# Fitting a minibinder to nitrile hydratase

A phenylalanine lies at the heart of a largely hydrophobic, helical patch on the target, the alpha subunit of nitrile hydratase from Pseudomonas chlororaphis. A 78-residue, three-helix minibinder covers this patch and the nearby loops. Every structure and outcome here is a model's prediction, not an experimental finding.

Target sequence: STSISTTATPSTPGERAWALFQVLKSKELIPEGYVEQLTQLMAHDWSPENGARVVAKAWVDPQFRALLLKDGTAACAQFGYTGPQGEYIVALEDTPGVKNVIVCSLCSCTNWPVLGLPPEWYKGFEFRARLVREGRTVLRELGTELPSDTVIKVWDTSAESRYLVLPQRPEGSEHMSEEQLQQLVTKDVLIGVALPRVG

Starting binder: GFEFLRRVLDRYRDFLAEASTEEDAKLIFRLFLAVLFYFSKSFGLSPEERRELRERRDDFDELFDEVARERGFSSDPF

Here is the predicted structure of the unmutated complex.
Amino acid sequence: STSISTTATPSTPGERAWALFQVLKSKELIPEGYVEQLTQLMAHDWSPENGARVVAKAWVDPQFRALLLKDGTAACAQFGYTGPQGEYIVALEDTPGVKNVIVCSLCSCTNWPVLGLPPEWYKGFEFRARLVREGRTVLRELGTELPSDTVIKVWDTSAESRYLVLPQRPEGSEHMSEEQLQQLVTKDVLIGVALPRVG
Amino acid sequence: GFEFLRRVLDRYRDFLAEASTEEDAKLIFRLFLAVLFYFSKSFGLSPEERRELRERRDDFDELFDEVARERGFSSDPF
């Protein structure tokens, strides 16, 4: 007799991944809606424009600046900039004598709520290794020249702490609106590898 | 505990390695991150365990980039 073998349609890797995730949800190990909320935040809500708004406000509002430096999480929460990879935020104040720069030497994490996802160059092993060992040279290669007496402090992202750089407000910006000031603050400025520049 | 998390993350890595469509790869990436971030907060992790999670995330990111390159997908996971 003729035997016809029927093969069940195999689950795709995505279907298997989803099925495993549903098991985790059904056992109450992950809350309903968590991945959807995270996806919305990562795809739509989190960007370096958020960090720019925080920095610009700190430049024009001394009370907000003080809050940002004392409790960066609370300051960012006033804008709604909270979530994974931004649950404990520390603002790093630049001064004439100190330039702060952020790295994650073990991974490629950034302060997602206010910087967005890391750019490709930030994720590179060479950047992570070189910044820790030869930060001044790396900054110069990126177009940022600093006075020889400026101390460069490199901040390695911890498991809990996430950083943003609060740069010095540039000279010549006294008459700029808060919205105009935001335009000076790029992702590179928030990471600390660039300076805000008027014109 | 952490061994449970390790096993689940291993599964997601295997799923990603087998993904043949951009849609699957992006879904797997988002689910991996959800598991990693939620459980890493839920467990009292030692410094060694935190380092292992960072390494696993980096390895997963590299695998995603490799799969995307080999299969012609976008390297944007969203």

Each mutant is compared with the parent, the best design so far, and its mutations carry forward only where stated. Mutated residues are always the binder's, and the residues they touch are the target's.

## The helical patch and its flanking loops

Q: Binder Phe39 rests on Leu29 and Ile30, and terminal Phe78 on Met42, Ala43 and Leu117. Tighter or looser binding after F39L and F78W?

A: Neither, really, by prediction. Trp78 adds target Thr39, while the shorter Leu39 loses steady contact, so gain and loss may cancel.

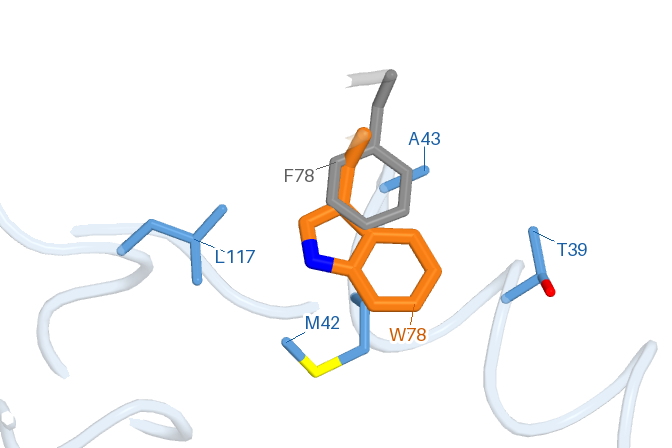
F78W (old side chain gray, new orange) is shown with target Thr39, Met42, Ala43 and Leu117 (blue). Dashes in these pictures mark polar contacts in a single prediction; the discussion ignores those that don't recur across predictions.

Q: Binder Lys41 pairs with Glu87, Asp58 touches Cys107, and Asp61 has no steady partner. Do K41E, D58E and D61E damage the interface?

A: No, predicted binding holds. Glu58 moves to Leu106, and the longer Glu61 hydrogen-bonds to Ser108, perhaps offsetting the lost salt bridge.

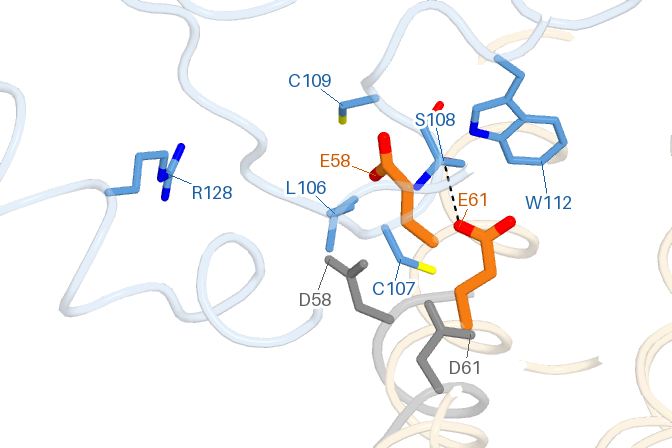
D58E and D61E are shown with target Leu106, Cys107 and Ser108.

Q: Binder Ala19 grazes Pro13, while Leu31 in helix 2 nestles among Ala17, Trp18, Phe21 and Val35. Would A19I and L31E raise or lower binding?

A: Neither; binding is expected to stay level. Ile19 settles on Pro13, and Glu31 keeps only Phe21. Charge in a hydrophobic patch is usually costly, and the contacts do not explain this tolerance.

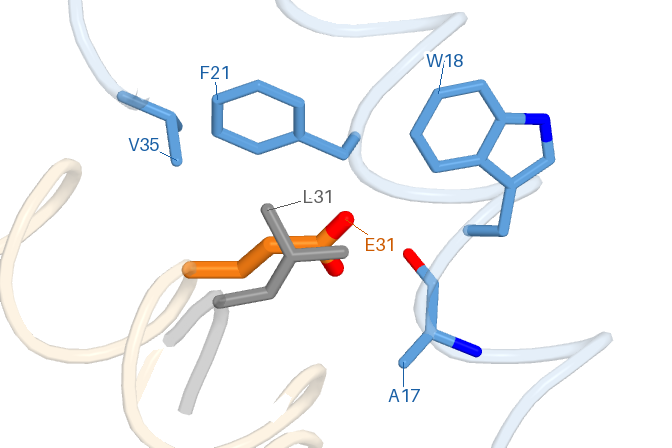
L31E is shown with target Ala17, Trp18, Phe21 and Val35.

Q: Binder Glu18 pairs with Arg16, Ala34 fits against Phe21, Tyr34 and Val35, and Phe78 covers Met42, Ala43 and Leu117. Tighter or looser after E18Q, A34F and F78M?

A: Far looser, in the prediction. Gln18 trades the salt bridge for a hydrogen bond, and Met78 keeps only Met42. Phe34 adds target Leu38, but binder Arg30, Phe37 and Phe39 lose contacts, suggesting that the ring displaces helix 2.

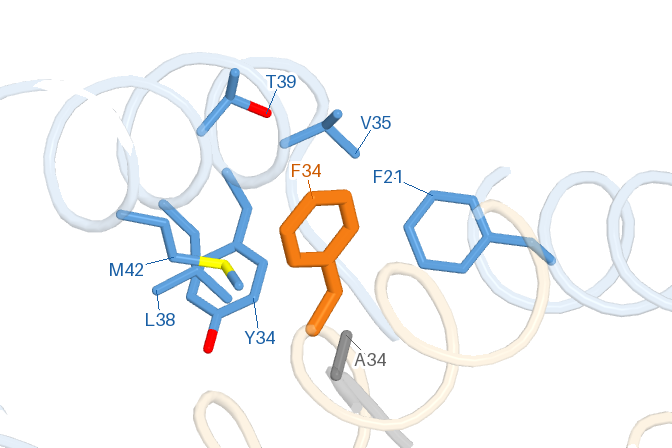
A34F is shown with target Phe21, Tyr34, Val35 and Leu38.

Q: Binder Phe15 in helix 1 lies on Arg16 and Ala17, while Arg51 has no steady partner. Do F15L and R51F harm the interface?

A: No, modelled binding holds. Leu15 keeps both neighbors and adds Pro13, so a ring seems unnecessary here. Phe51 reaches Leu106.

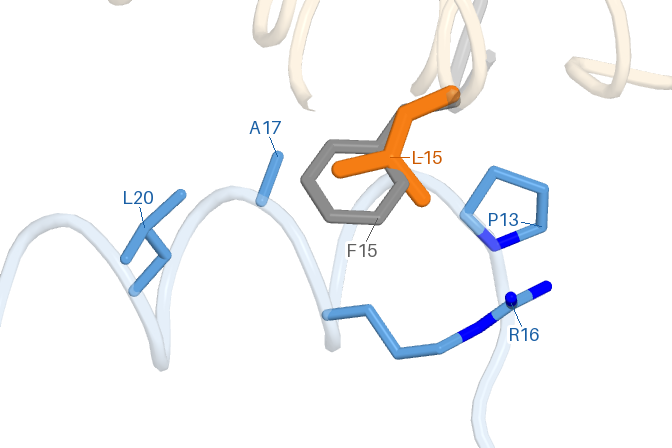
F15L is shown with target Pro13, Arg16 and Ala17.

Q: Binder Leu33 touches Met42, as does Phe78, which also covers Ala43 and Leu117. Would L33I and F78V raise or lower binding?

A: Raise it, the prediction says, and this mutant becomes the parent. Ile33 shifts to Leu38 and Trp112, Val78 releases Leu117, and binder Ser75 gains a hydrogen bond to target Lys123. The beta-branched side chains may fit better, though neither is tested alone.

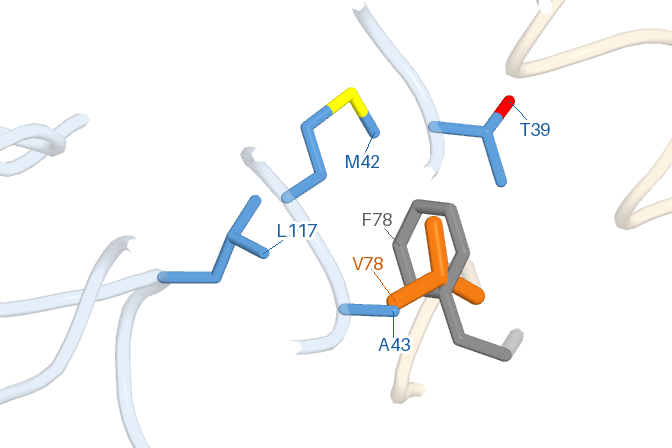
F78V is shown with target Met42, Ala43 and Leu117.

## The rims around target Pro31 and Lys123

Q: Binder Phe15 touches Arg16, Ala17 and Leu20, Tyr38 lies along Ile30, Pro31 and Tyr34, and Asp76 has no steady partner. Tighter or looser after F15E, Y38K and D76N?

A: Tighter, as computed, and all three carry forward. Glu15 forms a salt bridge with Arg16, Lys38 keeps the tyrosine's neighbors, and Asn76 brushes Leu117. Charge pairing may help, but the credit cannot be divided.

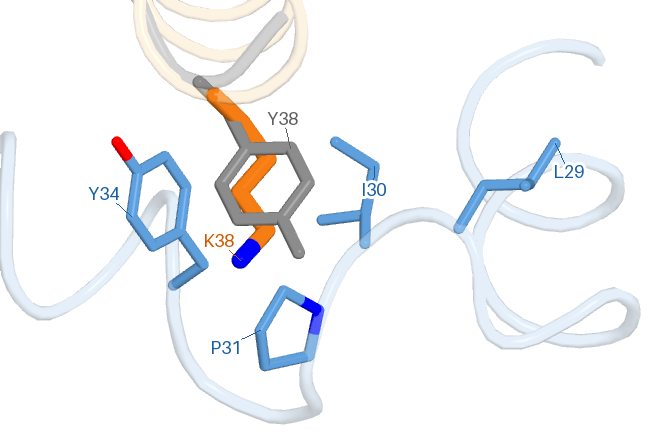
Y38K is shown with target Ile30, Pro31 and Tyr34.

Q: Binder Lys38 lies along Ile30, Pro31 and Tyr34, while Arg54 in helix 3 touches Ala159 and pairs with Glu160. Do K38F and R54V damage the interface?

A: Yes, predicted binding suffers. Phe38 adds Leu29, but Val54 gives up the salt bridge and moves to Cys107. Binder Glu18 and Arg30 also lose polar contacts, so the cost may lie in a broader shift of the interface.

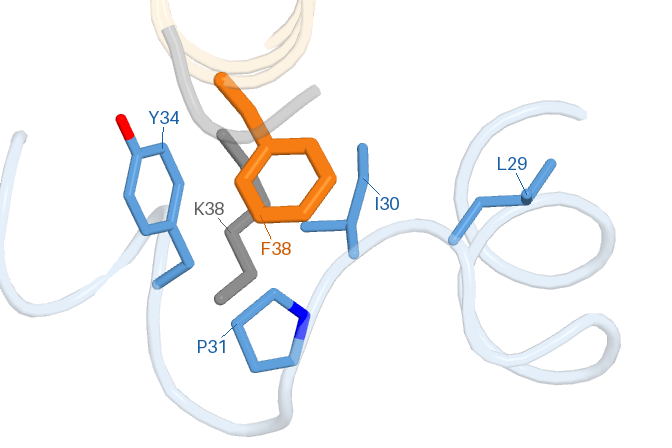
K38F is shown with target Leu29, Ile30, Pro31 and Tyr34.

Q: Binder Gly1 has no steady partner, Glu62 grazes Leu106, and Asp65 pairs with Lys123. Would G1M, E62R and D65L raise or lower binding?

A: They are expected to raise it, giving a new parent. Met1 skims Leu29, Arg62 lies against Leu106 and hydrogen-bonds to its backbone, and Leu65 stays on Lys123. Nonpolar contact with the lysine's carbon chain may stand in for the salt bridge, though no mutation is isolated.

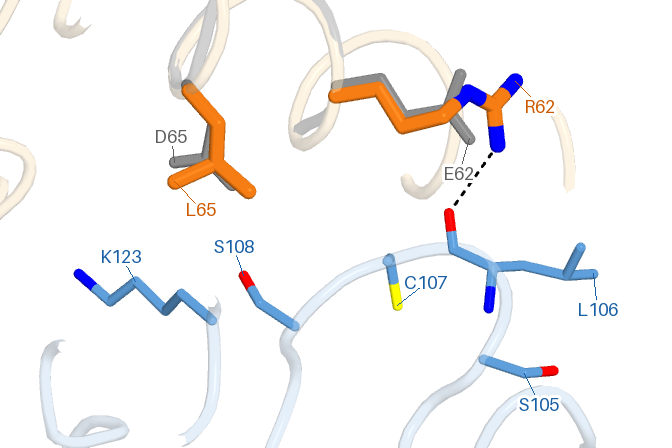
D65L and E62R are shown with target Leu106 and Lys123.

Q: Binder Lys38 meets Ile30, Pro31 and Tyr34, Arg54 pairs with Glu160, and Arg62 bonds to Leu106. Tighter or looser after K38L, R54L and R62W?

A: Neither, in the model. Leu38 keeps the same neighbors, Leu54 rests on Ala159 and Glu160, and Trp62 only grazes Leu106. None of the three positive charges appears indispensable.

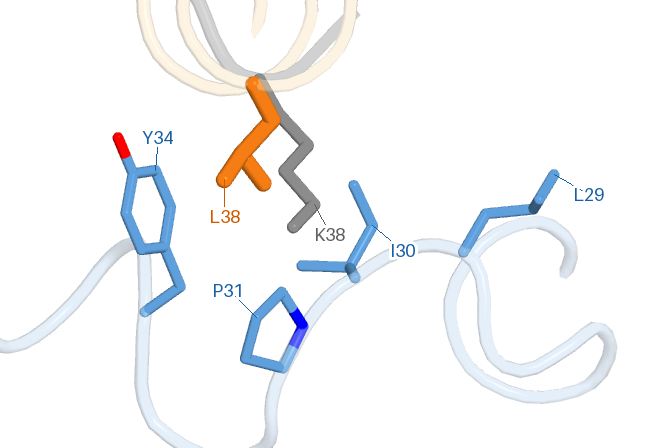
K38L is shown with target Ile30, Pro31 and Tyr34.

Q: Binder Val8 touches Leu24, Ile33 meets Leu38 and Trp112, and Ser75 in the tail hydrogen-bonds to Glu120 and Lys123. Do V8S, I33A and S75D hurt the interface?

A: No, binding is predicted to hold. The smaller Ser8 and Ala33 hardly reach the target, but Asp75 forms a salt bridge with Lys123 that may compensate.

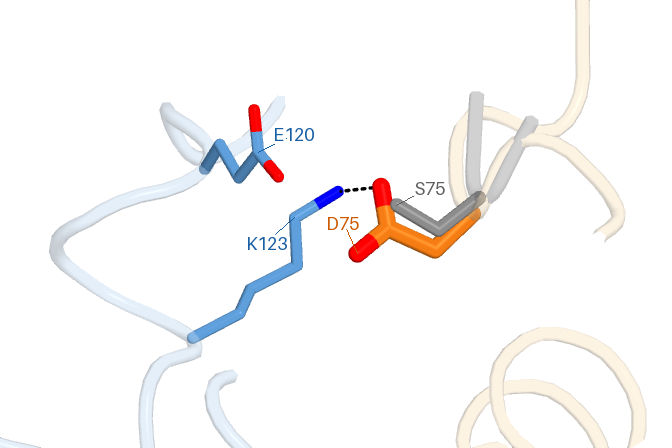
S75D is shown with target Glu120 and Lys123.

Q: Binder Arg57 sits near the like-charged Arg162, Asp58 touches Cys107, and Ser75 bonds to Glu120 and Lys123. Would R57Q, D58E and S75D raise or lower binding?

A: Neither; computed binding is about the same. Gln57 hydrogen-bonds to Gln85, Glu58 bonds to the Ala159 backbone, and Asp75 pairs with Lys123. Competition from water may limit what these polar contacts are worth.

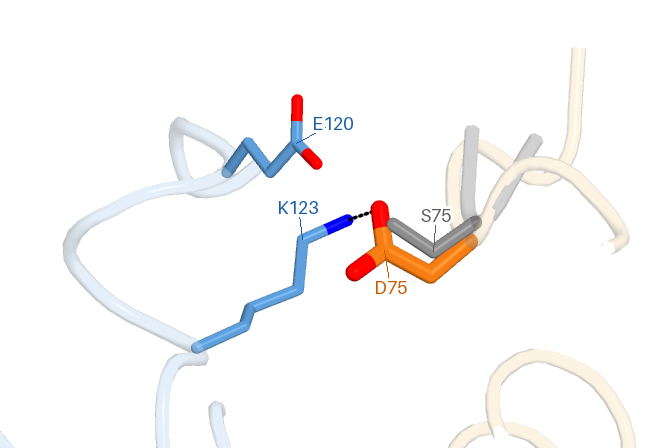
S75D appears beside target Glu120 and Lys123.

## The surfaces around target Tyr34, Gly14 and Leu106

Q: Binder Asp24 hydrogen-bonds to Thr12 and Gly14, Ala34 fits against Phe21, Tyr34 and Val35, and Phe37 covers Gly83, Pro84 and Glu87. Tighter or looser after D24N, A34F and F37V?

A: Much looser, by prediction. Asn24 loses the hydrogen bonds, Phe34 adds target Leu38, and Val37 scarcely reaches the target. Both mutants carrying A34F fall sharply, which suggests crowding, although each has other mutations.

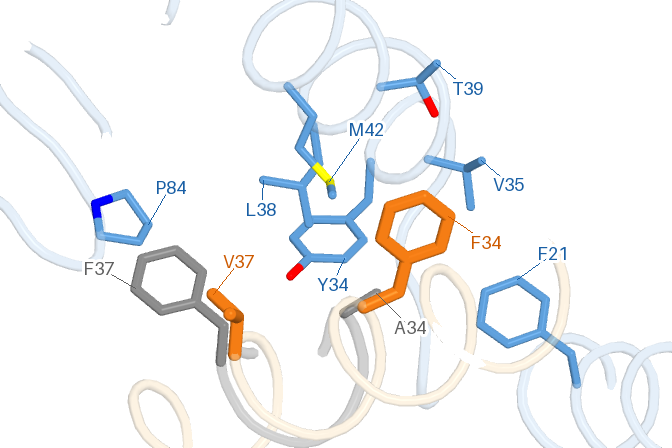
A34F and F37V are shown with target Phe21, Tyr34, Leu38 and Pro84.

Q: Binder Val35 touches Phe21 and Leu24, while Lys41 now has no steady partner. Do V35T and K41P damage the interface?

A: No, binding is expected to hold. Thr35 shifts to Ile30, and Pro41 stays off the target. Threonine resembles valine in shape, which may explain its tolerance.

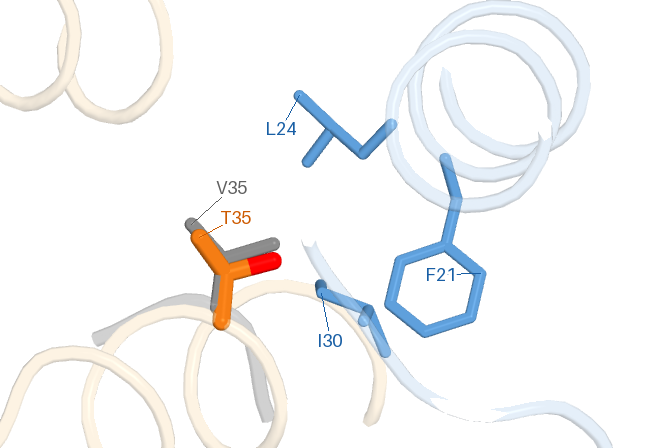
V35T is shown with target Phe21, Leu24 and Ile30.

Q: Binder Ile28 sits against Pro13 and Gly14, and Asp58 against Cys107. Would I28Y and D58R raise or lower binding?

A: Lower it greatly, the model predicts. Tyr28 hydrogen-bonds to the Pro13 and Gly14 backbone, and Arg58 to that of Ser158, but binder Asp24 loses Thr12 and binder Glu18 loses Arg16. The bulky tyrosine may pry this corner open, though Arg58 could share the blame.

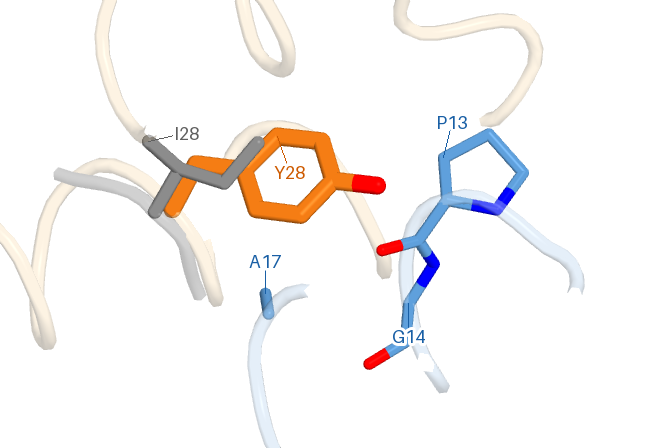
I28Y is shown with target Pro13, Gly14 and Ala17.

Q: In helix 3, binder Arg57 is near Arg162, Asp58 touches Cys107, and Arg62 bonds to Leu106. Tighter or looser after R57Q, D58K and R62L?

A: Neither, as modelled. Gln57 hydrogen-bonds to Gln85 and Ser108, while Lys58 and Leu62 lean on Leu106. Positive charge at position 58 thus seems unlikely to explain the previous drop by itself.

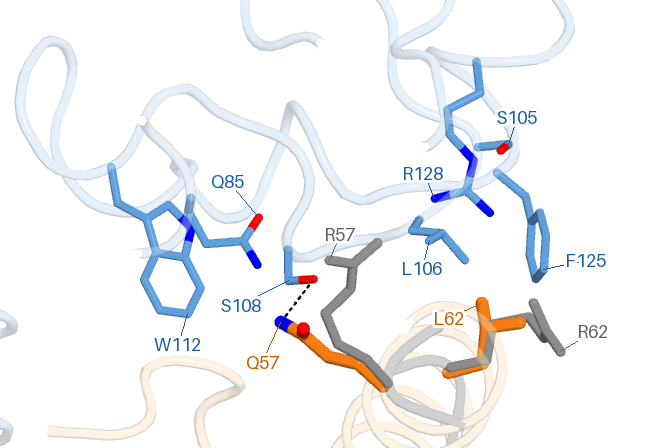
R57Q and R62L are shown with target Gln85, Leu106 and Ser108.

Q: Binder Glu15 pairs with Arg16, and Asn76 brushes Leu117, Glu120 and Lys123. Do E15L and N76D harm the interface?

A: No, predicted binding holds. Leu15 covers Pro13, Arg16 and Ala17, while Asp76 pairs with Lys123 but nears the like-charged Glu120. Nonpolar packing may substitute for the salt bridge at position 15.

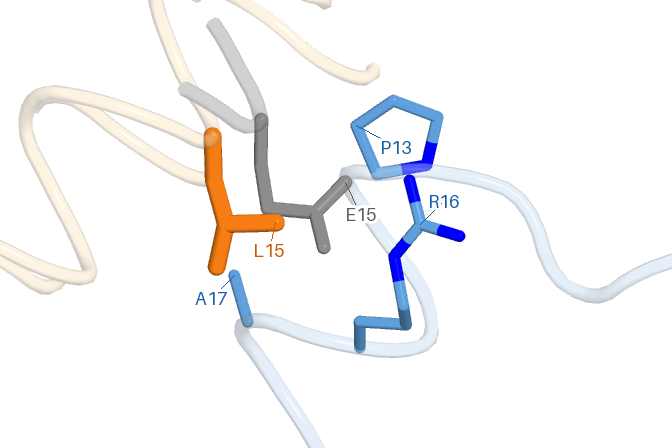
E15L is shown with target Pro13, Arg16 and Ala17.

Q: Binder Met1 skims Leu29, Tyr12 hydrogen-bonds to the Ala17 and Phe21 backbone, and Leu31 sits among Ala17, Trp18, Phe21 and Val35. Would M1I, Y12I and L31Y raise or lower binding?

A: Lower it slightly, by prediction. Ile1 leaves the target, Ile12 keeps only Leu20, and Tyr31 retains the leucine's neighbors. Other mutants lose Tyr12's hydrogen bonds without penalty, so altered packing may contribute.

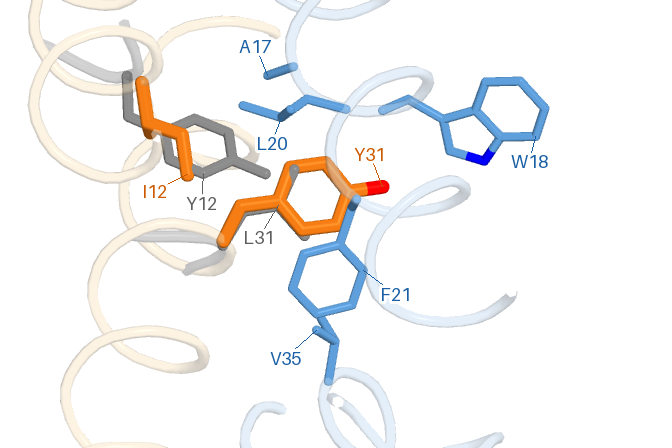
L31Y and Y12I are shown with target Ala17, Trp18, Leu20 and Phe21.

## The whole interface

The best design carries G1M, F15E, L33I, Y38K, E62R, D65L, D76N and F78V. It is predicted to bind far better than the start, with a confidently modelled interface.

Final binder: MFEFLRRVLDRYRDELAEASTEEDAKLIFRLFIAVLFKFSKSFGLSPEERRELRERRDDFDRLFLEVARERGFSSNPV

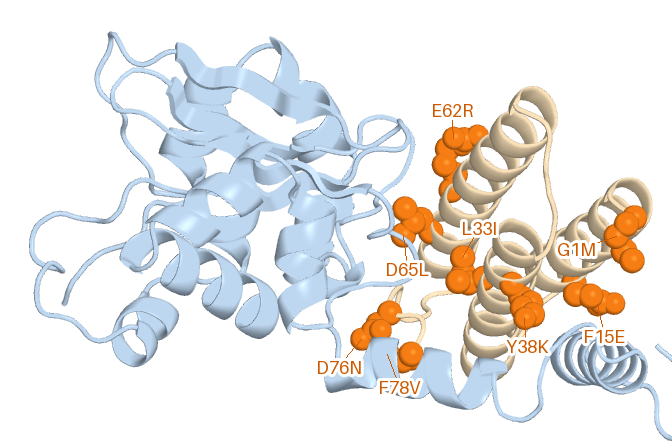
The final complex shows the target in pale blue, the binder in pale orange and the mutated side chains as orange spheres.

The predictions favor a hydrophobic face on binder helix 2: compact Ile28 against target Pro13 and Gly14, Leu31 and a small Ala34 around target Phe21, Ile33 toward target Trp112, and Phe37 over target Pro84. Binder Tyr12 and Asp24 supply hydrogen bonds alongside.

The edges appear more permissive. Binder position 15 accepts glutamate or leucine near target Arg16, position 38 lysine or leucine along target Pro31, and position 62 varied side chains near target Leu106. The favored combinations also place Leu65 on target Lys123 and Val78 on target Met42.

Above all, the predictions argue against large aromatic side chains at binder positions 28 and 34. Every steep drop includes one, even though the ring itself gains contacts.